# Mutations in a minibinder against Helicobacter dihydroneopterin aldolase

The binder covers a mostly helical surface of dihydroneopterin aldolase from Helicobacter, where a hydrophobic patch lies among acidic side chains and exposed backbone groups. It is a 63-residue minibinder that meets this surface with two helices and the loop between them.

Target sequence: MKSSVESNKYPESKESYEILLENLIIHAIIGILPSERKNPQRLAITLQATYHTPQNPKALSAISTNPANINQRSTLECENMRDDRSKQHESHKHFLDYALVRDTLVAHLQDSGYGLLEDALDGAIAMLKAAFPTITHITLTLKKPDILAPCCVGVRKSVAF

Starting binder sequence: SFEEEAKKIYKRFMKRLKKLLKRVEEGKTEPEIAYNVFKFLVKIYMKRIERLIEKYEKEKKKQ

The predicted pose of the binder on its target:
Amino acid sequence: MKSSVESNKYPESKESYEILLENLIIHAIIGILPSERKNPQRLAITLQATYHTPQNPKALSAISTNPANINQRSTLECENMRDDRSKQHESHKHFLDYALVRDTLVAHLQDSGYGLLEDALDGAIAMLKAAFPTITHITLTLKKPDILAPCCVGVRKSVAF
Amino acid sequence: SFEEEAKKIYKRFMKRLKKLLKRVEEGKTEPEIAYNVFKFLVKIYMKRIERLIEKYEKEKKKQ
Repeated sequence: MKSSVESNKYPESKESYEILLENLIIHAIIGILPSERKNPQRLAITLQATYHTPQNPKALSAISTNPANINQRSTLECENMRDDRSKQHESHKHFLDYALVRDTLVAHLQDSGYGLLEDALDGAIAMLKAAFPTITHITLTLKKPDILAPCCVGVRKSVAF
Repeated sequence: SFEEEAKKIYKRFMKRLKKLLKRVEEGKTEPEIAYNVFKFLVKIYMKRIERLIEKYEKEKKKQ
């Protein structure tokens, strides 16, 4: 009997984002068939990864002097978006670098030479969590568009951490 | 040949490493995260070289 009082109140982490990688297609050795071991094939990748930003950045935010990716200015003539100067402290959040996530995932899948898609999912999800510790949920989908064309086959795995 | 294949593996590793380091220099990636990724790039590189060595040892035994 789990009391579910835990809450639909506002979670303490408070700021959670989901990055999306879609339409990512690479060529890789994957699969257990003899022809798959010899010939790279297209591998279509979809990733949804949820992550939390720290609510209370530590002194490490004094090191983040490069807040370029946080500076999305809306130029709507809002005369005081800077009403509170502490909003210009910038660096209080550590956004996940989705370009690095993409590149790391691609490197792993291209060069690990997995057989079963299930093993590729397990290994890639473990790698992503280890490399990017703020991730709290991953859904990863791997498809082989060509091996049973016109049927596109694939496997998806979702993991909460 | 071994040398040609090893050079390809090295070039892929170096390209990925340079890209990672540039992201750190530009402040797009925190150093701790970059170190995590670096460790995985090294693991991939070492595995590829190990497989290449094994491939060429098996080919020598056929002679």

All structures and binding outcomes here come from a model that predicts structure, and none is measured. Each variant is built on the template, the best design so far, and compared with it; the starting design is the first template. Mutated residues always belong to the binder.

## Arg23Tyr and Asn36Asp

Arg23, in helix 1, forms a salt bridge with target Asp97. Asn36, in helix 2, hydrogen-bonds to the backbone of target Ala130 and Ala131. The variant is far less likely to bind, by the model, and is discarded. No reliable pose emerges. Aspartate cannot donate hydrogen bonds to backbone carbonyls as asparagine can, a possible cause, although the tyrosine may also contribute.

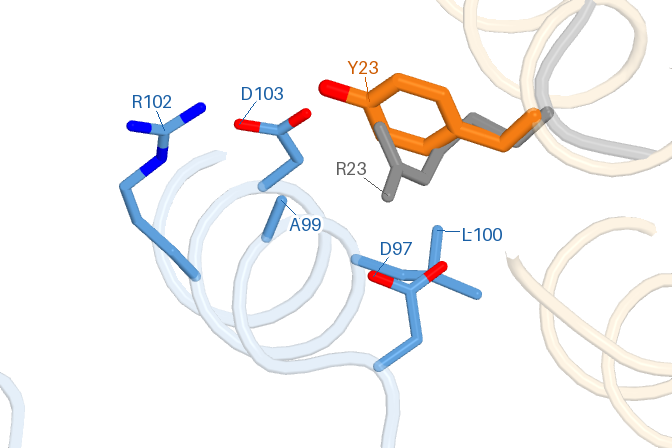
Arg23Tyr laid onto the template's pose near target Asp97, Leu100 and Asp103, with the old side chain gray, the new one orange and target residues blue. Each close-up shows one of several predicted models, with close polar atoms joined by dashes; the text counts only contacts that most of the models share.

## Arg12Asn and Glu26Ser

In helix 1, Arg12 hydrogen-bonds to target Gln110 and pairs with the charge of Asp111, while Glu26 has no lasting target contact. The mutations are predicted to destabilize the complex, so the template stays. Asn12 makes only a hydrogen bond to Asp111, and binder Leu20 and Arg51 also lose contacts. Removing a positive charge beside the aspartate is a likely cost.

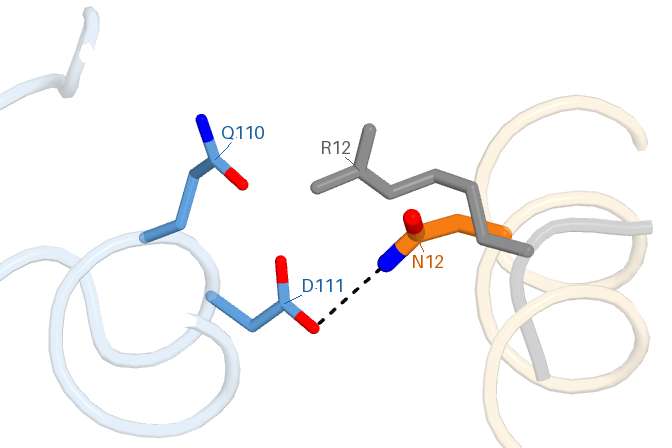
Arg12Asn beside target Gln110 and Asp111.

## Asn36Tyr and Phe40Lys

Asn36 bonds to the target backbone at Ala130 and Ala131, and Phe40, a turn further along helix 2, lies against those residues and Met127. By the model, binding becomes much less likely, and neither mutation is kept. The binder cannot be placed with confidence. Plausibly, tyrosine cannot reproduce the amide's hydrogen bonds, and lysine brings a charge onto a nonpolar patch.

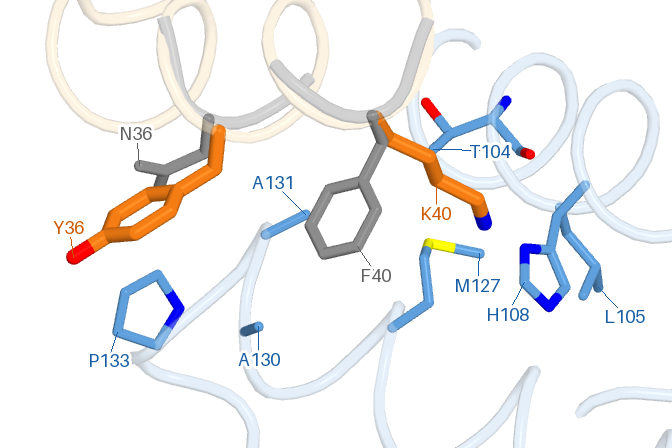
Asn36Tyr and Phe40Lys laid onto the template's pose near target Thr104, His108, Met127, Ala130 and Ala131.

## Val37Phe and Ile44Thr

On helix 2, Val37 sits among target Leu100, Thr104 and Phe132, and Ile44 rests on target Ala107 and Asp111. This pair is predicted to destabilize the complex severely and is dropped. The pose is too uncertain to assign contacts. The ring may be too large for the valine's space, and threonine offers less nonpolar surface than isoleucine.

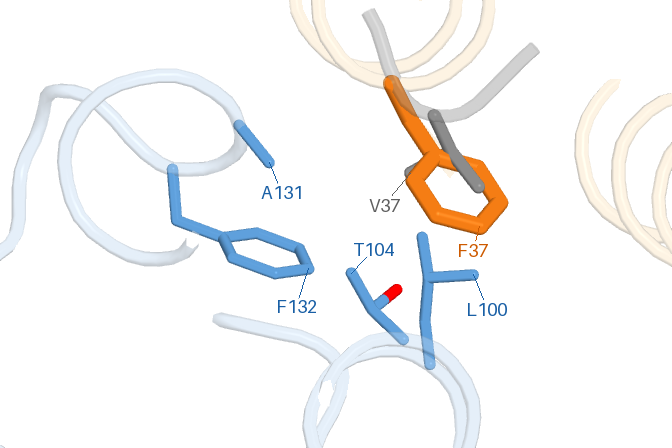
Val37Phe among target Leu100, Thr104, Ala131 and Phe132.

## Arg23Phe and Phe40Val

Arg23 holds the salt bridge to target Asp97, and Phe40 covers target Met127, Ala130 and Ala131. The variant is more likely to bind, by the model, and becomes the template. Phe23 lies across target Asp97, Ala99 and Leu100, while Val40 meets Thr104 and Met127. Binder Leu20 leaves Leu100, and binder Thr29 loses its hydrogen bond to Asp97. The new packing may outweigh the lost interactions, but the credit cannot be divided between the mutations.

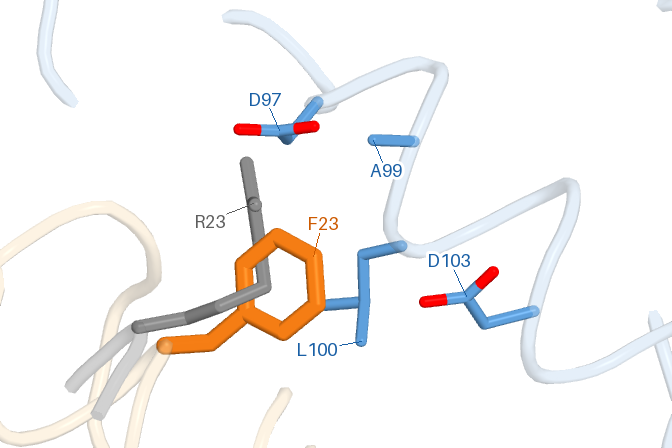
Arg23Phe with target Asp97, Ala99, Leu100 and Asp103.

## Lys28Tyr and Leu41Glu

Lys28, in the loop, only grazes target Asp97, and Leu41, in helix 2, just reaches target Ala107. Strong destabilization of the complex is predicted, and the template is retained. No dependable pose is found. Both mutations make the binder more negative opposite an acidic surface, and glutamate might also disturb the packing between the binder's helices.

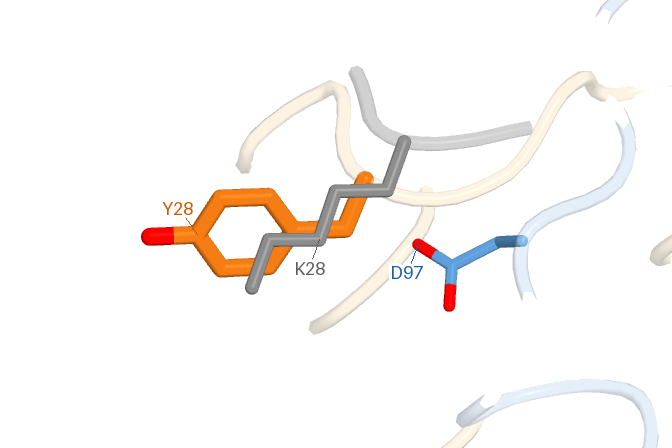
Lys28Tyr laid onto the template's pose near target Asp97.

## Ile33Met and Ile44Leu

Ile33, early in helix 2, touches target Phe132, while Ile44 now contacts target Ala107, His108 and Asp111. The model finds binding about as likely as before, so the template stands. Met33 additionally reaches target Leu96, Leu44 keeps the same partners, and binder Val40 loses contact with target Thr104. Both positions seem to tolerate another nonpolar side chain of similar size.

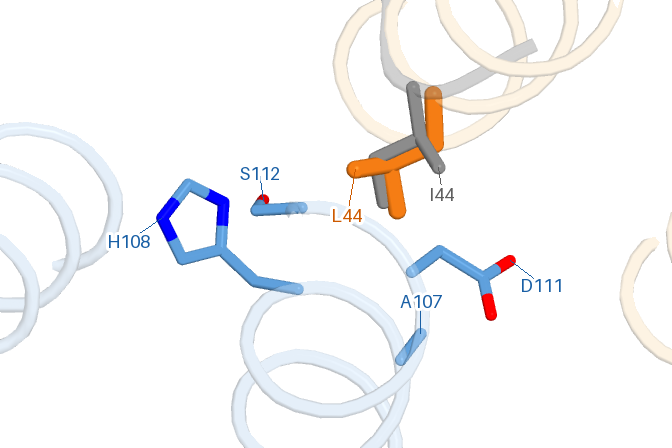
Ile44Leu beside target Ala107, His108, Asp111 and Ser112.

## Leu41Met and Arg51Lys

Leu41 has marginal contact with target Ala107, and Arg51, late in helix 2, hydrogen-bonds to the backbone of target Ser112. Together the mutations are predicted to destabilize the complex greatly and are rejected. Lys51 keeps the bond, and Met41 has no stable partner. Among other shifts, binder Arg16 and Asn36 lose hydrogen bonds to target Gln110 and Ala131, respectively. These modest changes do not readily explain so large an effect.

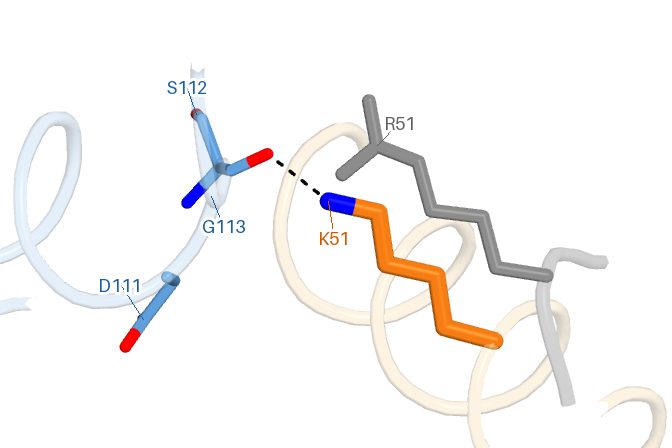
Arg51Lys near target Asp111, Ser112 and Gly113.

## Arg12Lys and Lys28Arg

Arg12 engages target Gln110 and Asp111, whereas Lys28 scarcely reaches target Asp97. The exchange is predicted to stabilize the complex, and both mutations join the template. Lys12 gives up Gln110 but keeps the salt bridge to Asp111, and Arg28 forms one with Asp97. Arginine's longer reach may help by restoring a charged partner to Asp97, though neither mutation is tested alone.

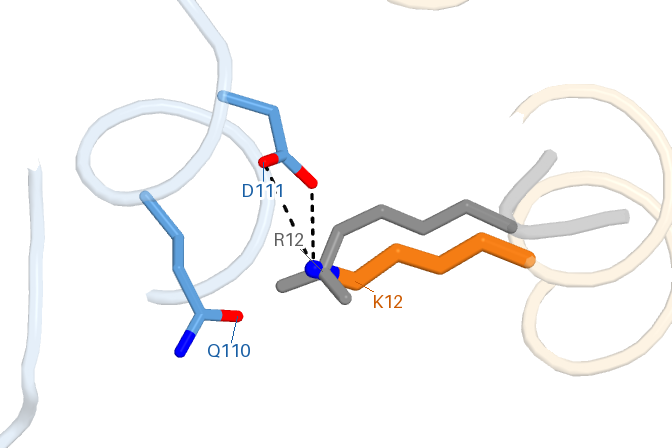
Arg12Lys beside target Gln110 and Asp111.

## Leu41Tyr and Arg48Gln

Leu41 brushes target Ala107, and Arg48, in helix 2, forms a salt bridge with target Asp111. Predicted stability is essentially unchanged, and the variant is not adopted. Tyr41 settles against Ala107, while Gln48 touches Asp111 without the charge pairing. Added packing may offset the lost bridge, or the bridge may matter little while binder Lys12 and Arg16 pair with the same aspartate.

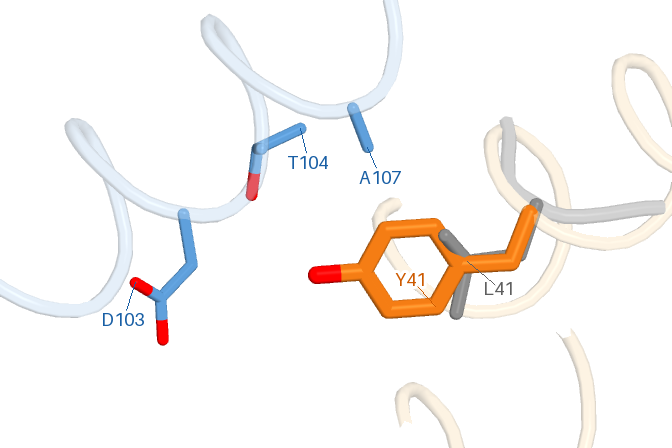
Leu41Tyr with target Asp103, Thr104 and Ala107.

## Arg16Ile and Val40His

Arg16, in helix 1, lies on target Ala107, hydrogen-bonds to Gln110 and forms a salt bridge with Asp111. Val40 touches target Thr104 and Met127. By the model, this variant is much less likely to bind, and it is set aside. Ile16 hardly reaches Ala107, while His40 contacts Met127 and hydrogen-bonds to target His108. The loss of arginine's polar contacts, a polar ring in the hydrophobic patch, or both could be responsible.

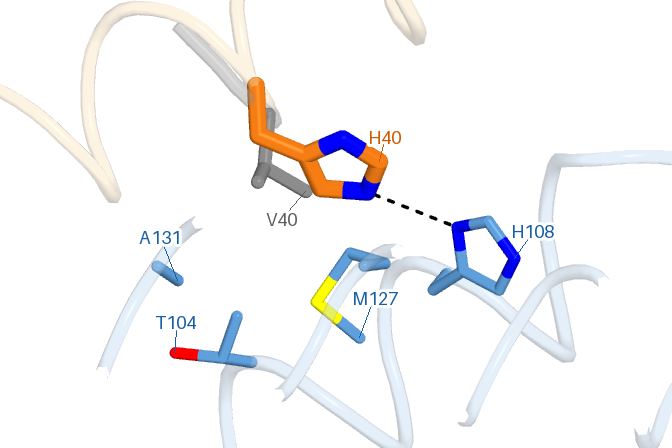
Val40His among target Thr104, His108, Met127 and Ala131.

## Lys8Arg and Glu26Ala

Neither Lys8 nor Glu26, both in helix 1, contacts the target consistently. The mutations are predicted neither to stabilize nor to destabilize the complex appreciably, and the template remains. Arg8 finds no partner and Ala26 only skims target His89, as expected of positions outside the main interface.

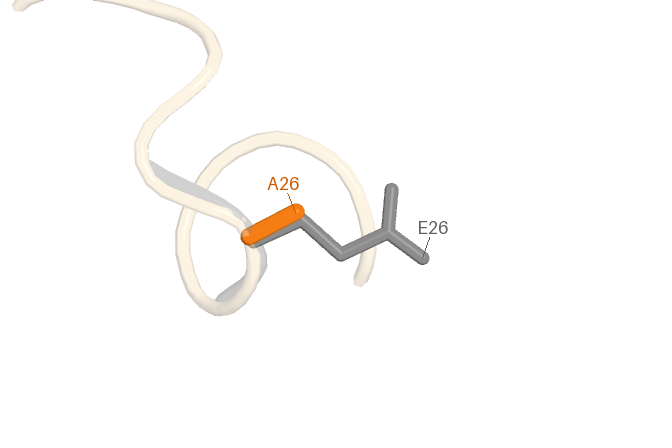
Glu26Ala, with no target residue close enough to be drawn.

## Arg16Phe and Phe23Tyr

Arg16 engages target Ala107, Gln110 and Asp111, and Phe23 covers target Asp97, Ala99 and Leu100. The prediction is a greatly destabilized complex, so both mutations are discarded. Phe16 lies against target Asp103, Thr104 and Ala107, without arginine's polar bonds. Tyr23 keeps Leu100 and hydrogen-bonds to Asp103 but leaves Asp97 and Ala99. Binder Asn36 and Val40 also lose contacts. The new interactions, including one from binder Tyr45 to Asp111, apparently cannot replace those lost.

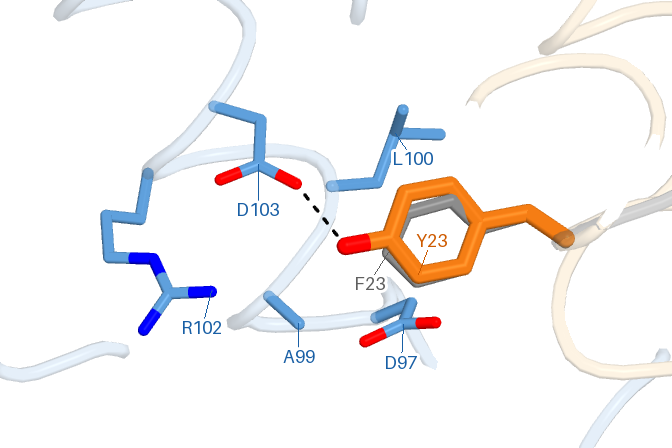
Phe23Tyr with target Asp97, Ala99, Leu100 and Asp103.

## Glu26Ala and Lys47Leu

Glu26 in helix 1 and Lys47 in helix 2 both lack a regular partner on the target. The variant is about as likely to bind as the template, by the model, and is not carried forward. Ala26 remains free, and Leu47 touches target Ser112. This contact at the rim probably buries too little surface to matter.

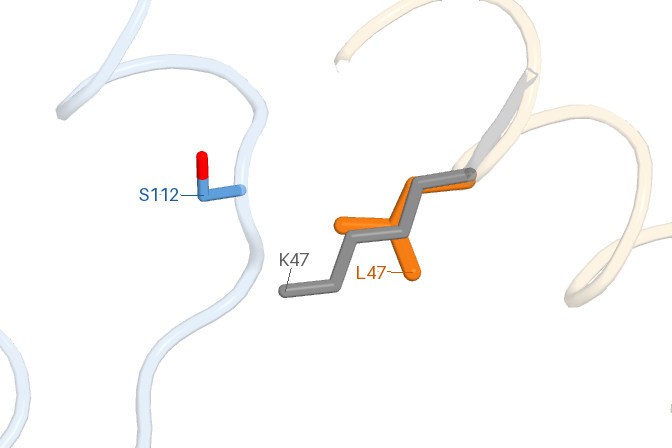
Lys47Leu beside target Ser112.

## Phe23Met and Arg48Tyr

Phe23 spans target Asp97, Ala99 and Leu100, and Arg48 pairs with target Asp111. Binding is far less likely in the model, which leaves the template in place. Met23 no longer touches Ala99, Tyr48 trades the salt bridge for a hydrogen bond, and binder Arg16 loses its bond to target Gln110. Flexible methionine may cover the patch less well than a flat ring, although the bulky tyrosine could share the blame.

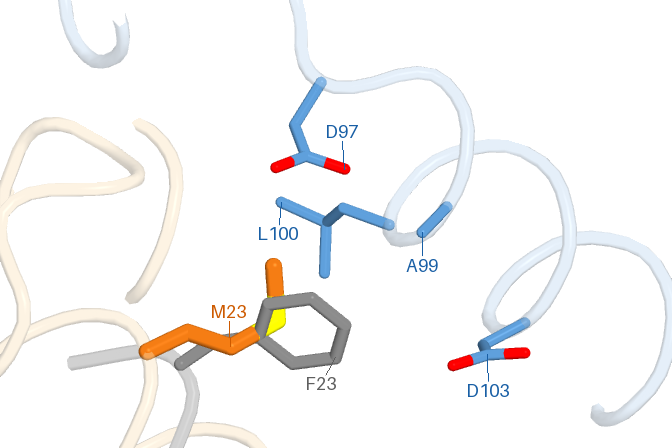
Phe23Met with target Asp97, Ala99, Leu100 and Asp103.

## Glu30Thr and Ile44Leu

Glu30, in the loop, rests against target Lys93, and Ile44 against target Ala107, His108 and Asp111. The complex is predicted to be about equally stable, and neither mutation is retained. Thr30 makes only glancing contact with target His94, while Leu44 again preserves the isoleucine's contacts. The contact with Lys93 appears dispensable.

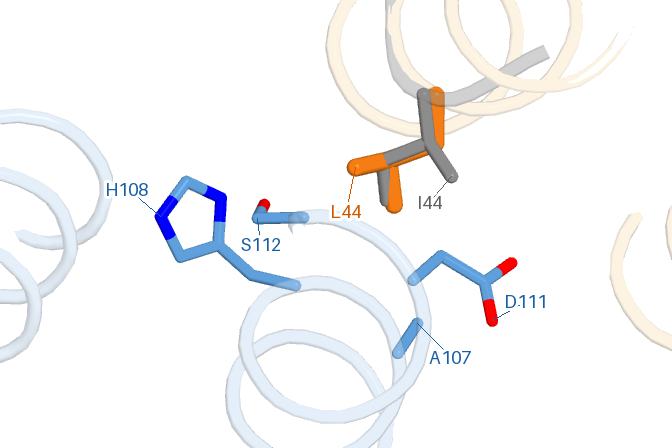
Ile44Leu near target Ala107, His108, Asp111 and Ser112.

## Lys22Gly and Ile33Met

Lys22, in helix 1, has no persistent target contact, and Ile33 leans on target Phe132. The modelled likelihood of binding hardly moves, so the template is kept. Gly22 gains no partner, and Met33 again adds target Leu96. That extra contact seems to bring little, although glycine's low helix propensity could mask a small gain.

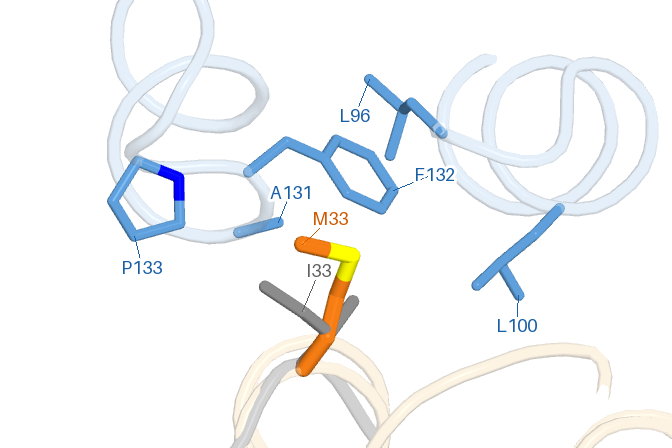
Ile33Met near target Leu96, Leu100 and Phe132.

## Glu30Thr and Leu41Tyr

Glu30 touches target Lys93, and Leu41 lies just within reach of target Ala107. No clear change in stability is predicted, and the template carries on. Thr30 only grazes Lys93, Tyr41 contacts Ala107 more fully, and binder Arg16 loses its hydrogen bond to target Gln110. That bond is lost in both Tyr41 variants, suggesting that the ring trades one contact for another.

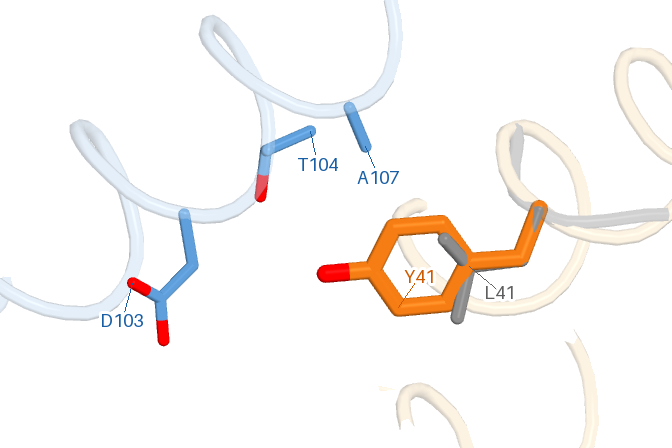
Leu41Tyr beside target Asp103, Thr104 and Ala107.

## Thr29Trp and Val37Met

Thr29, in the loop, touches target Leu100, and Val37 fits among target Leu100, Thr104 and Phe132. These mutations are predicted to destabilize the complex heavily and are not kept. The binder adopts a different pose, with Trp29 still on Leu100 but Met37 moved to target Met127 and Ala131. One or both larger side chains probably cannot fit the earlier arrangement.

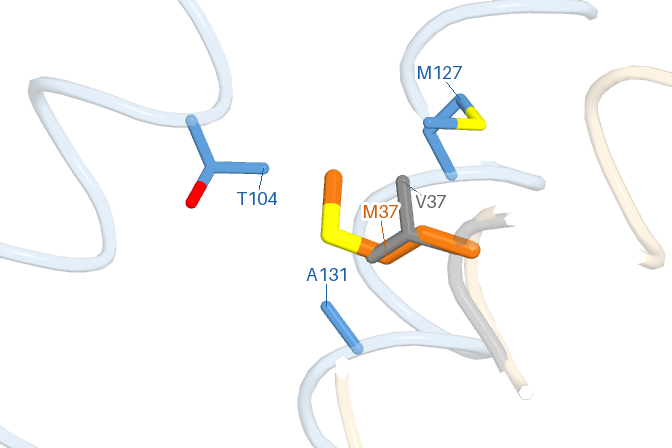
Val37Met with the old binder laid onto the new pose, near target Thr104, Met127 and Ala131.

## The final design

The best design carries Arg12Lys, Arg23Phe, Lys28Arg and Phe40Val. By the model, it is far more likely to bind than the starting design, and its interface is predicted with confidence.

Final binder sequence: SFEEEAKKIYKKFMKRLKKLLKFVEEGRTEPEIAYNVFKVLVKIYMKRIERLIEKYEKEKKKQ

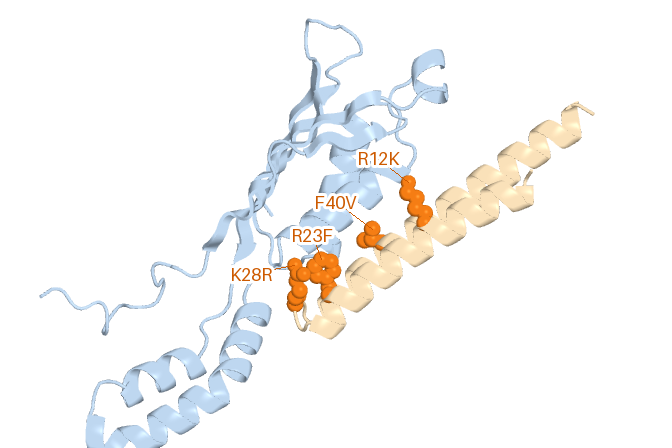
The whole final complex, with the target pale blue, the binder pale orange and the side chains that differ from the start as orange spheres.

## What the predictions favor on this target

Because every variant pairs two mutations, preferences at single positions are inferences. At the center, the predictions favor nonpolar side chains of matched size: phenylalanine at binder position 23 over target Ala99 and Leu100, and compact valines at 37 and 40 against target Leu100, Thr104, Met127 and Phe132. Position 33 accepts isoleucine or methionine, and position 44 isoleucine or leucine.

Around this core, they favor positive charges facing the target's aspartates: binder Arg28 for Asp97, Lys19 for Asp103, and Lys12, Arg16 and Arg48 for Asp111. Of these, position 48 also tolerates glutamine, at least alongside Tyr41. Binder Asn36 and Arg51 supply hydrogen bonds to exposed target backbone. Changes tried at binder positions 8, 22, 26, 30 and 47 bring no predicted gain.

The predictions argue against enlarging binder Thr29 or Val37, putting lysine or histidine at 40, using tyrosine or methionine at 23, and replacing Asn36 or Arg51. Glutamate or methionine at 41 and tyrosine at 48 likewise appear only in variants with much poorer predicted binding. Finally, they disfavor removing the positive charge at 12, 16 or 28, where the binder meets the acidic edges of the site.